The target is an ANR family transcriptional regulator from Pasteurellaceae, or possibly one domain of it.

Target sequence: MNKNINNFNRFKYYSEQAAKNERCGELQDAKEQWAIAELNAPGVKNREWCKYRAKFCERVLSKPF

Starting antibody Fv, numbered sequentially along each chain: VH: EVQLQQSGPELVKPGASVKMSCKASGYTDTNFVANWVKQSHGKSLEWIGRIVTLNGQTFYNQKFKGKATLTVDKSSRTAHMELRSLTSADSALYFCVRYGNTEDQDGAYWGQGTTVTVSS VL: DILLTQSPAILSVSPGERVSFSCRASQSIFMNLHWYQQRTNGSPRLVIKYAEILLSGIPSRFSGSGSGTDFTLSINSVESEDIADYYCQQKNLSQITFGGGTKLEIK

Backbone model:
């Protein structure tokens, strides 16, 4: 199994799913999927973006009423 | 830790409606997704739908459109589900499910369930 | 619609044995497969998310594997507290689907 291709497919899929979930307000799912995308991201730029989006989702989820 | 308290059991007649509630205690989130799940006779689990409190958006399992209506009261952090036009097929245990979000606790929080019994 | 098929319906094992639960999806769901435990008279509890991520507080004897359509939950040394029904679940934006469950019994 080619790990680089498998990692890229996971990154692409989960970053796209996370963005869709974020737009729909499903921030817990989005945060988790950004974290999976981060682990599979090709290169530092993509990894940092995923990390940033996950932290954004976390901040919104942690706000009290 | 988050605990979900659901309203008590309902014994109702065919054709009636019921509205059940699910409220978090012990801690607060402003932005959550409340899901509802039907468990028939202690076995099969069926997703009914969910409501996103951030924007009020609802998503329904097509099977339950017209049967279930989901709402949320953000000020009291209470999620509600109304089931209408009840039949014996609606007799089941109904769970609410909400996600918590802390770095120490990542998971799904299930209420204790609300039993609905439709009298024959 | 995505269908999840769990097999077998019942697993009967002795304490200390390894068990495996199977869940098959009708189409590829990548890693979007989650496992729940439901003890008698209890509410379901999330054990594994995204096929392989163990939830905090779940014993390390539990593990998950698989991707695409074929998924496995394993307990490497079954204990009496593991007696429960086990369900797989998939989630996407439009639908959440559960498998029919596998009952774990201890001989």
């Amino acid at each position: 199994m080619n790990k680089n291709i498998n990692n890229f497919n996971r990154f692409k899929y989960y970053s796209e799913q996370a963005a869709k979930n974020e737009r729909c307000g499903e921030l817990q799912d989005a945060k988790e999927q950004w974290a999976i995308a981060e682990l599979n991201a090709p290169g530092v730029k993509n990894r940092e973006w995923c990390k940033y989006r996950a932290k954004f989702c976390e901040r919104v989820l942690s706000k009290p009423f | 830790e988050v605990q979900l308290q659901q309203s008590g059991p309902e014994l109702v007649k065919p054709g009636a409606s019921v509205k059940m509630s699910c409220k978090a205690s012990g801690y607060t989130d402003t932005n959550f997704v409340a899901n509802w799940v039907k468990q028939s006779h202690g076995k099969s689990l069926e997703w009914i739908g969910r409501i996103v409190t951030l924007n009020g958006q609802t998503f329904y399992n097509q099977k339950f459109k017209g049967k279930a209506t989901l709402t949320v009261d953000k000020s009291s952090r209470t999620a509600h589900m109304e089931l209408r036009s009840l039949t014996s097929a609606d007799s089941a245990l109904y769970f609410c499910v909400r996600y918590g979000n802390t770095e120490d606790q990542d998971g799904a929080y299930w209420g204790q369930g609300t039993t609905v019994t439709v009298s024959s | 619609d995505i269908l999840l098929t769990q097999s077998p319906a019942i697993l009967s094992v002795s304490p200390g044995e390894r068990v495996s639960f199977s869940c098959r999806a009708s189409q590829s769901i990548f890693m979007n497969l989650h496992w729940y435990q439901q003890r008698t008279n209890g509410s379901p509890r999330l054990v594994i998310k995204y096929a392989e991520i163990l939830l905090s507080g779940i014993p390390s004897r539990f593990s998950g594997s698989g991707s695409g359509t074929d998924f496995t939950l394993s307990i490497n040394s079954v204990e009496s507290e593991d007696i429960a029904d086990y369900y797989c679940q998939q989630k996407n934006l439009s639908q959440i689907t559960f498998g029919g469950g596998t009952k774990l019994e201890i001989k």

Every structure and binding effect described here is a computer prediction, not a measurement.

## Mutant 1

The heavy chain takes p.Thr28Arg and p.Val33Phe, both in CDR-H1. In the starting design, which is the first reference, Thr28 grazes target Phe65 and Val33 rests against target Glu26.

Predicted affinity decreases, and the reference stands. Arg28 lies against target Pro64, and Phe33 covers target Gly25 and Glu26. A bulky ring may be a poor neighbour for that charged glutamate, but either substitution could be responsible.

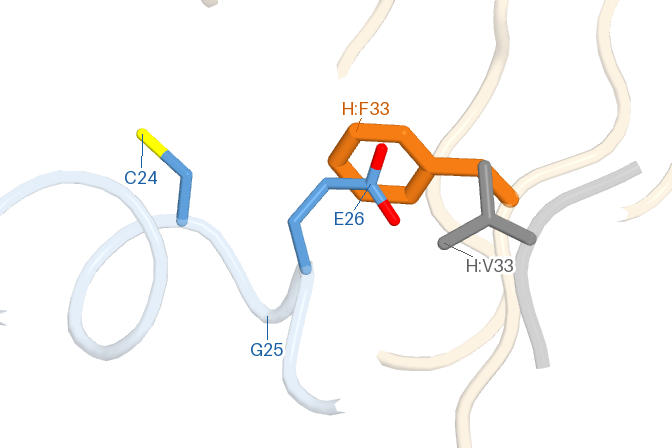
Heavy p.Val33Phe beside target Cys24, Gly25 and Glu26, with the old side chain gray, the new one orange and target residues blue. Here and below, any dashes link polar atoms that lie close in one sampled model; the text goes by what most predictions agree on, which may be fewer bonds.

## Mutant 2

Heavy p.Asp106Glu (CDR-H3) is paired with light p.Phe30Ile (CDR-L1). Asp106 hydrogen-bonds to target Gln28 and forms a salt bridge with target Lys31, though it also sits near the like-charged target Glu32. Phe30 leans on target Tyr13.

The pair is predicted to be harmful and is dropped. Ile30 touches target Tyr13 and Tyr14, but Glu106 holds no stable contact, and light Leu93 leaves target Lys20 and Asn21. The longer acid may misplace its carboxylate, although its effect is not isolated.

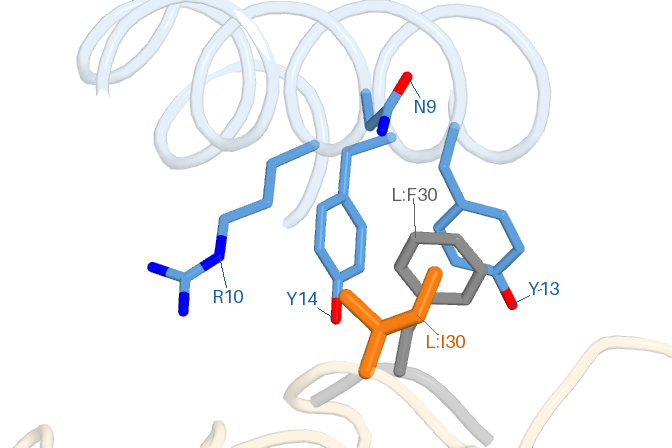
Light p.Phe30Ile with target Asn9, Arg10, Tyr13 and Tyr14.

## Mutant 3

Heavy p.Phe59Asn replaces a CDR-H2 ring that sits against target Cys24.

The substitution is predicted to be beneficial, and this mutant becomes the reference. Asn59 has no lasting contact of its own. In CDR-H1, heavy Asp29 and Asn31 gain backbone-to-backbone hydrogen bonds with target Phe65 and Lys63 respectively, and heavy Thr30 meets that lysine. Some contacts go, including those of heavy Asn31 with target Val60 and light Met31's backbone bond to target Tyr14. Removing the ring perhaps lets the antibody settle better against the target's C-terminal tail.

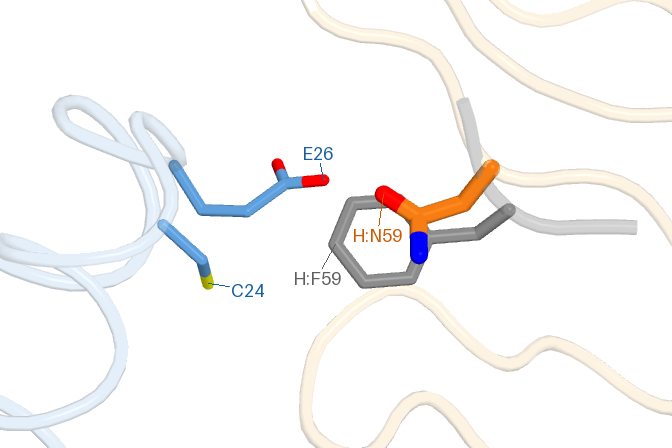
Heavy p.Phe59Asn with target Cys24 and Glu26.

## Mutant 4

Light p.Tyr50Leu alters CDR-L2, where the tyrosine nestles among target Tyr14, Glu32, Gln33 and Ile36 and hydrogen-bonds to Gln33.

This is predicted to be severely damaging, so Tyr50 stays. The mutant cannot be placed on the target with confidence. Leucine is hydrophobic but lacks the broad ring and hydroxyl that probably suit this partly polar surface.

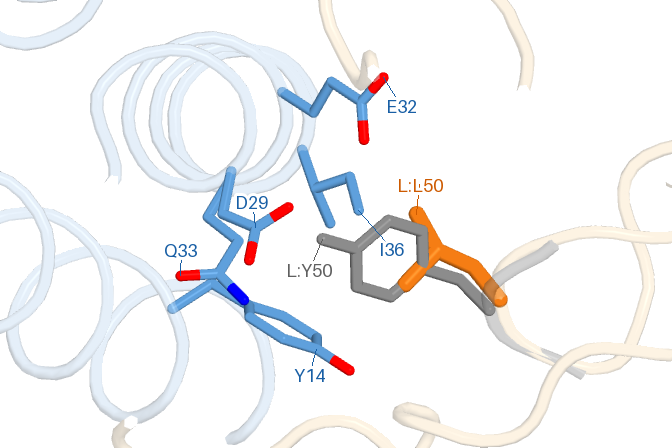
Light p.Tyr50Leu, laid onto the earlier design's pose, with target Tyr14, Asp29, Glu32, Gln33 and Ile36.

## Mutant 5

Heavy p.Phe32Leu and p.Gly100His accompany light p.Tyr50Ile. Phe32 in CDR-H1 contacts target Phe65, Gly100 in CDR-H3 brushes target Gln28, and Tyr50 fills the site just described.

By the model, this mutant is far less likely to bind, and it is set aside. Leu32 loses its contact, His100 still only brushes target Gln28, and CDR-H1 shifts along the tail. Ile50 keeps target Glu32 and Ile36 but gives up Tyr14 and Gln33. Given mutant 4, losing the tyrosine is a likely contributor.

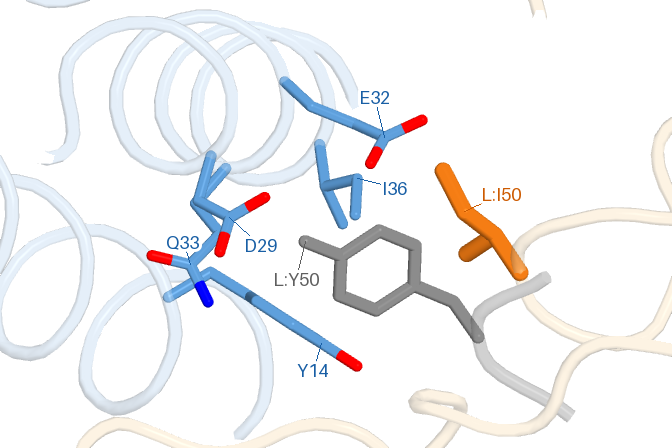
Light p.Tyr50Ile with target Tyr14, Asp29, Glu32, Gln33 and Ile36.

## Mutant 6

The substitutions are heavy p.Leu54Thr and p.Asn101Val, with light p.Ile29Tyr. Leu54 in CDR-H2 rests on target Val60. Asn101 in CDR-H3 skims target Gln28 and Lys31, while Ile29 in CDR-L1 skims target Tyr13.

The set is predicted to be neutral and is not carried forward. Thr54 loses touch with the target, whereas Val101 and Tyr29 hydrogen-bond through their backbones to target Lys31 and Tyr13 respectively. Heavy Glu103 also approaches the like-charged target Glu58. Gains and losses may cancel.

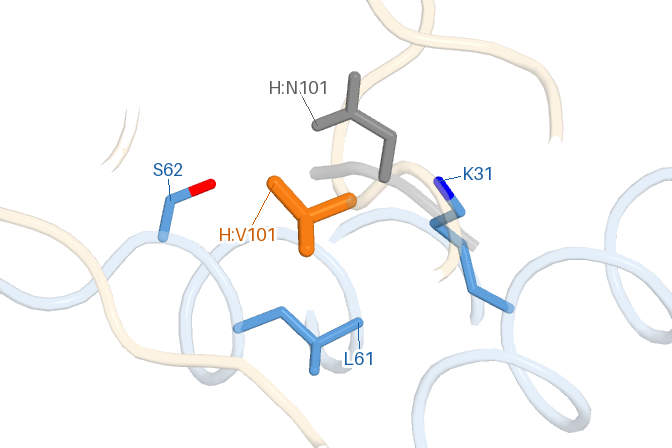
Heavy p.Asn101Val with target Lys31, Leu61 and Ser62.

## Mutant 7

The heavy chain receives p.Asn31His and p.Val33Thr in CDR-H1 and p.Val52Ile in CDR-H2. Asn31 hydrogen-bonds to the backbone of target Lys63 and Pro64. Val33 touches target Glu26, and Val52 touches target Gly25.

Predicted affinity increases, making this the new reference. His31 lies against target Phe65, Thr33 adds a hydrogen bond to target Glu26, and Ile52 spans target Gly25 and Glu26. Nearby, heavy Leu54 gains target Leu27, and heavy Asn55 bonds to the backbone of target Cys24. Threonine is about valine's size but offers the carboxylate a hydroxyl, which plausibly suits it better than the ring in mutant 1. Credit cannot be divided among the substitutions.

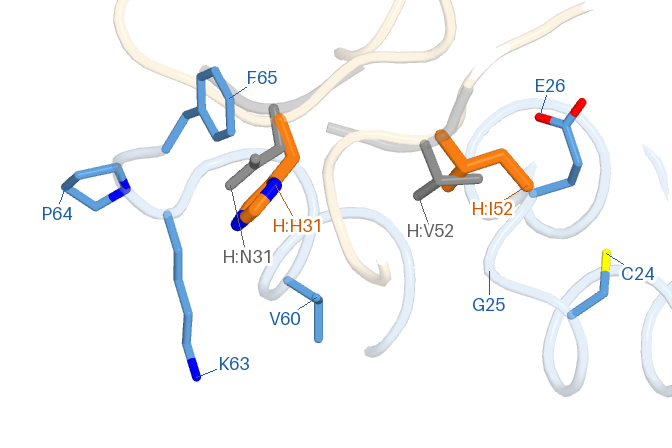
Heavy p.Asn31His and p.Val52Ile with target Cys24, Gly25, Glu26, Val60, Lys63, Pro64 and Phe65.

## Mutant 8

Heavy p.Asp29Glu (CDR-H1) comes with heavy p.Tyr99Lys (CDR-H3). The backbone of Asp29 bonds to that of target Phe65, while Tyr99 hardly reaches target Gln28.

Together they are predicted to be advantageous, and both enter the reference. Lys99 lies along target Gln28 and Asp29 and forms salt bridges with target Asp29 and Glu32. Glu29 loses the backbone bond and sits near target Glu58, a like charge, while light Phe30 and Asn32 shed some contacts. A positive charge reaching the acidic patch is the likeliest explanation, though the lysine is not tested alone.

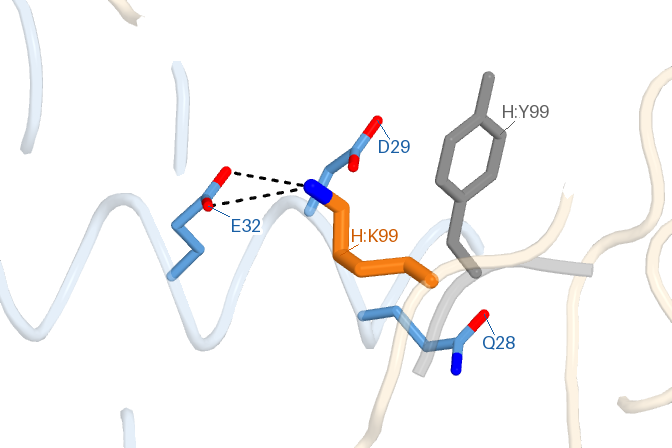
Heavy p.Tyr99Lys with target Gln28, Asp29 and Glu32.

## Mutant 9

Heavy p.Phe32Leu returns, now with heavy p.Arg50Asn in CDR-H2. Phe32 at this point only grazes target Gln28. Arg50 lies against target Glu26 and forms a salt bridge with it.

The combination is predicted to be deleterious, leaving the reference unchanged. Leu32 sits more fully on target Gln28, and Asn50 offers target Glu26 just a neutral hydrogen bond. CDR-H1 rearranges, with heavy Glu29 reaching target Lys31 and heavy Thr30 leaving target Lys63 and Pro64. The lost charge pair may explain the decline, but Leu32, also present in mutant 5, remains a suspect.

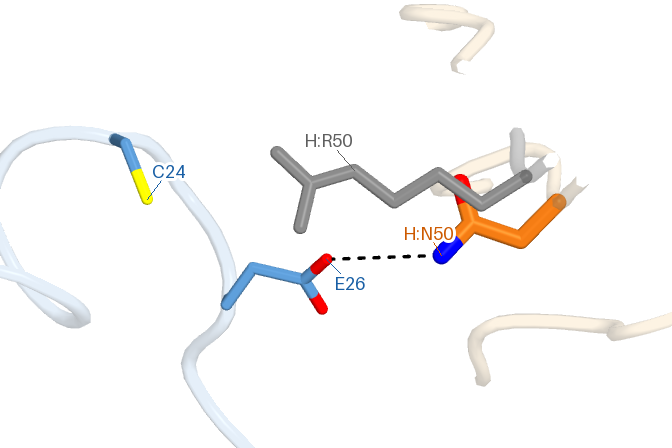
Heavy p.Arg50Asn with target Cys24 and Glu26.

## Mutant 10

Light p.Tyr50Arg puts a positive charge in place of the ring that contacts target Tyr14, Glu32, Gln33 and Ile36 and now hydrogen-bonds to both Glu32 and Gln33.

Predicted affinity decreases sharply, and the tyrosine is retained. The antibody adopts a different pose, with Arg50 forming a salt bridge to target Glu58 and touching target Ser62. As with leucine and isoleucine, the replacement apparently cannot reproduce the tyrosine's combination of flat surface and hydroxyl.

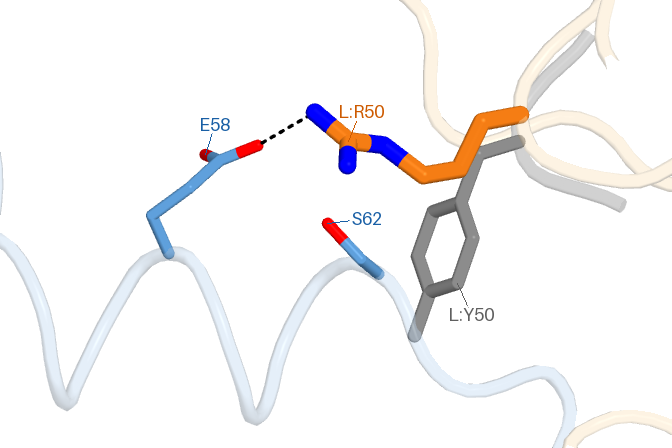
Light p.Tyr50Arg with target Glu58 and Ser62, the old binder laid onto the new pose.

## Mutant 11

Heavy p.Asn101Ser shortens a CDR-H3 residue that has no stable target contact in the current reference.

The change is predicted to be harmless, without enough gain to be kept. Ser101 is equally unengaged, although heavy Glu29 moves from target Glu58 to a salt bridge with target Lys31. Taken with mutant 6, this suggests the side chain at 101 matters little.

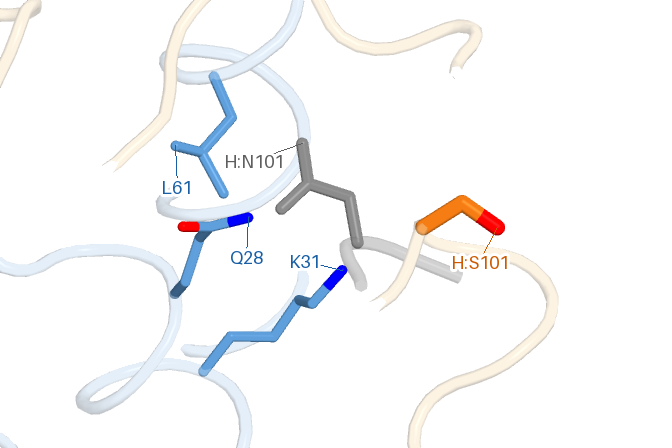
Heavy p.Asn101Ser with target Gln28, Lys31 and Leu61.

## Mutant 12

Heavy p.Leu54Asn makes a CDR-H2 position polar. The leucine now lies against both target Leu27 and Val60.

The model finds this mutant less likely to bind, so Leu54 remains. Asn54 only just reaches target Leu27, and heavy Lys99 packs less closely with target Asp29, while CDR-L1 gains contacts with target Tyr13 and Tyr14. An amide probably suits this hydrophobic patch poorly. Threonine carried no net cost in mutant 6, but it came with other substitutions, before Leu54 had engaged target Leu27.

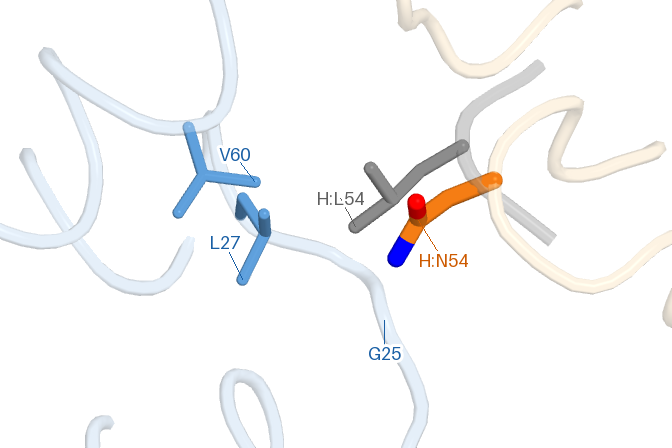
Heavy p.Leu54Asn with target Gly25, Leu27 and Val60.

## Mutant 13

Light p.Met31Tyr changes a CDR-L1 residue in faint contact with target Arg10 and Tyr14.

Predicted affinity is essentially unchanged, and the reference holds. Tyr31 sits more firmly against both residues. The contacts do not explain why this brings no gain.

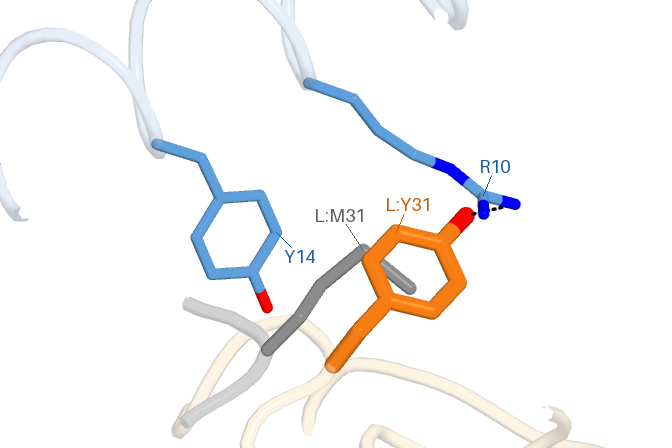
Light p.Met31Tyr with target Arg10 and Tyr14.

## Mutant 14

Light p.Met31Tyr is joined by light p.Phe30Gly and heavy p.Ala108Glu. Met31 skims target Arg10 and Tyr14, Phe30 leans on target Tyr13, and Ala108 in CDR-H3 makes no regular contact.

The set is predicted to be tolerated but offers no advantage, and none of it is kept. Gly30 scarcely meets target Tyr13, and Glu108 stays unengaged. Tyr31 covers target Arg10, Tyr13 and Tyr14, while the backbone of light Ile29 bonds to target Tyr13. These neighbours may compensate for the missing ring.

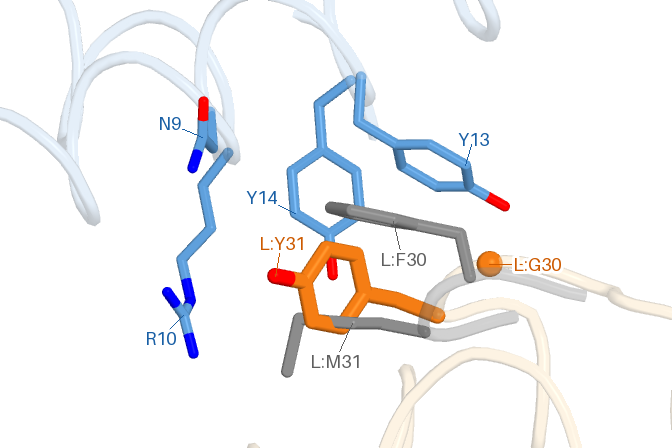
Light p.Met31Tyr and p.Phe30Gly with target Asn9, Arg10, Tyr13 and Tyr14.

## Mutant 15

Light p.Asn32Asp introduces an acid into CDR-L1, where the asparagine now just brushes target Tyr13.

The effect is predicted to be neutral, and Asn32 stays. Asp32 rests on target Tyr13 and hydrogen-bonds to it and to target Tyr14. The cost of stripping water from a carboxylate may offset those bonds.

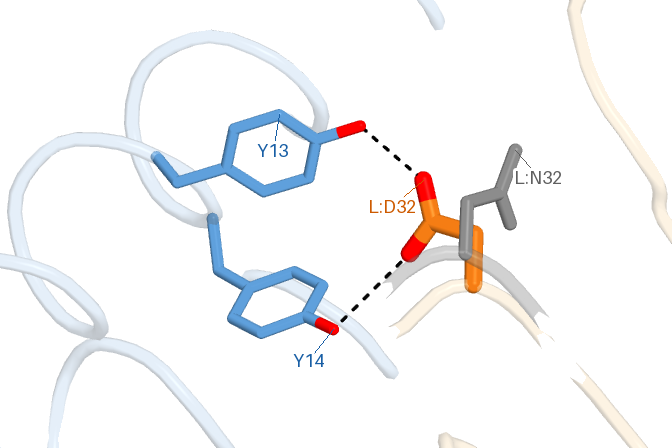
Light p.Asn32Asp with target Tyr13 and Tyr14.

## Mutant 16

Heavy p.Glu103Gly removes a CDR-H3 side chain that has no persistent contact with the target.

By the model, binding is about as likely as before, so the reference is kept. Gly103 makes no contact either, suggesting that this position lies outside the interface.

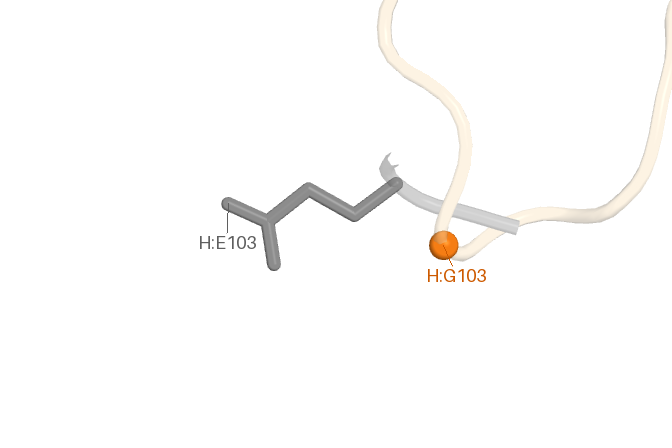
Heavy p.Glu103Gly, with no target residue close enough to be drawn.

## Final design

The best design is mutant 8, carrying heavy p.Asp29Glu, p.Asn31His, p.Val33Thr, p.Val52Ile, p.Phe59Asn and p.Tyr99Lys with the light chain unchanged. Its predicted affinity is far higher than that of the start, and its interface is modelled with confidence.

Final sequence: VH: EVQLQQSGPELVKPGASVKMSCKASGYTETHFTANWVKQSHGKSLEWIGRIITLNGQTNYNQKFKGKATLTVDKSSRTAHMELRSLTSADSALYFCVRKGNTEDQDGAYWGQGTTVTVSS VL: DILLTQSPAILSVSPGERVSFSCRASQSIFMNLHWYQQRTNGSPRLVIKYAEILLSGIPSRFSGSGSGTDFTLSINSVESEDIADYYCQQKNLSQITFGGGTKLEIK

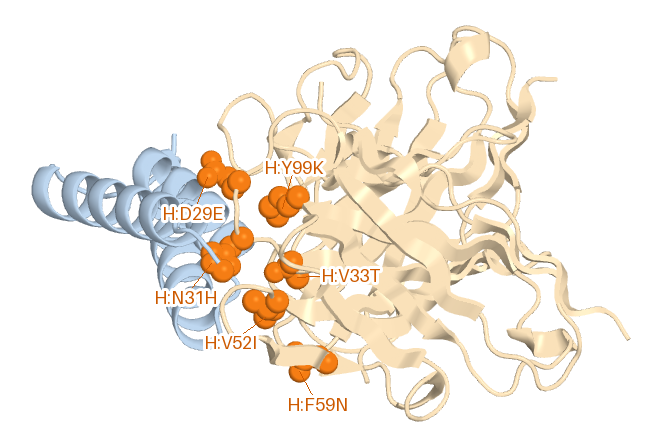
The final complex, with the target pale blue, the binder pale orange and side chains that differ from the start shown as orange spheres.

## What the predictions favor

The clearest preference is for tyrosine at light 50, set among target Tyr14, Glu32, Gln33 and Ile36. The predictions also favor positive charges facing the target's acids: heavy Arg50 at Glu26, heavy Lys99 at Asp29 and Glu32, light Lys91 at Asp29 and light Lys49 at Glu32.

Around target Gly25 and Glu26, the favored combination is a small hydrogen-bond donor at heavy 33 and isoleucine at heavy 52. Heavy 54 is best left hydrophobic against target Leu27 and Val60, and asparagine is preferred to phenylalanine at heavy 59. Heavy Thr30 and His31 hold the target's tail, from Leu61 to Phe65, through backbone bonds and close packing. Extra contacts from light 31 and 32, or changes at heavy 101 and 103, bring no predicted gain.

Above all, the predictions argue against aliphatic or basic replacements for light Tyr50, and against asparagine at heavy 54. With less certainty, since these occur only in combinations, they also disfavor a ring at heavy 33, leucine at heavy 32, a longer acid at heavy 106 and loss of the charge at heavy 50.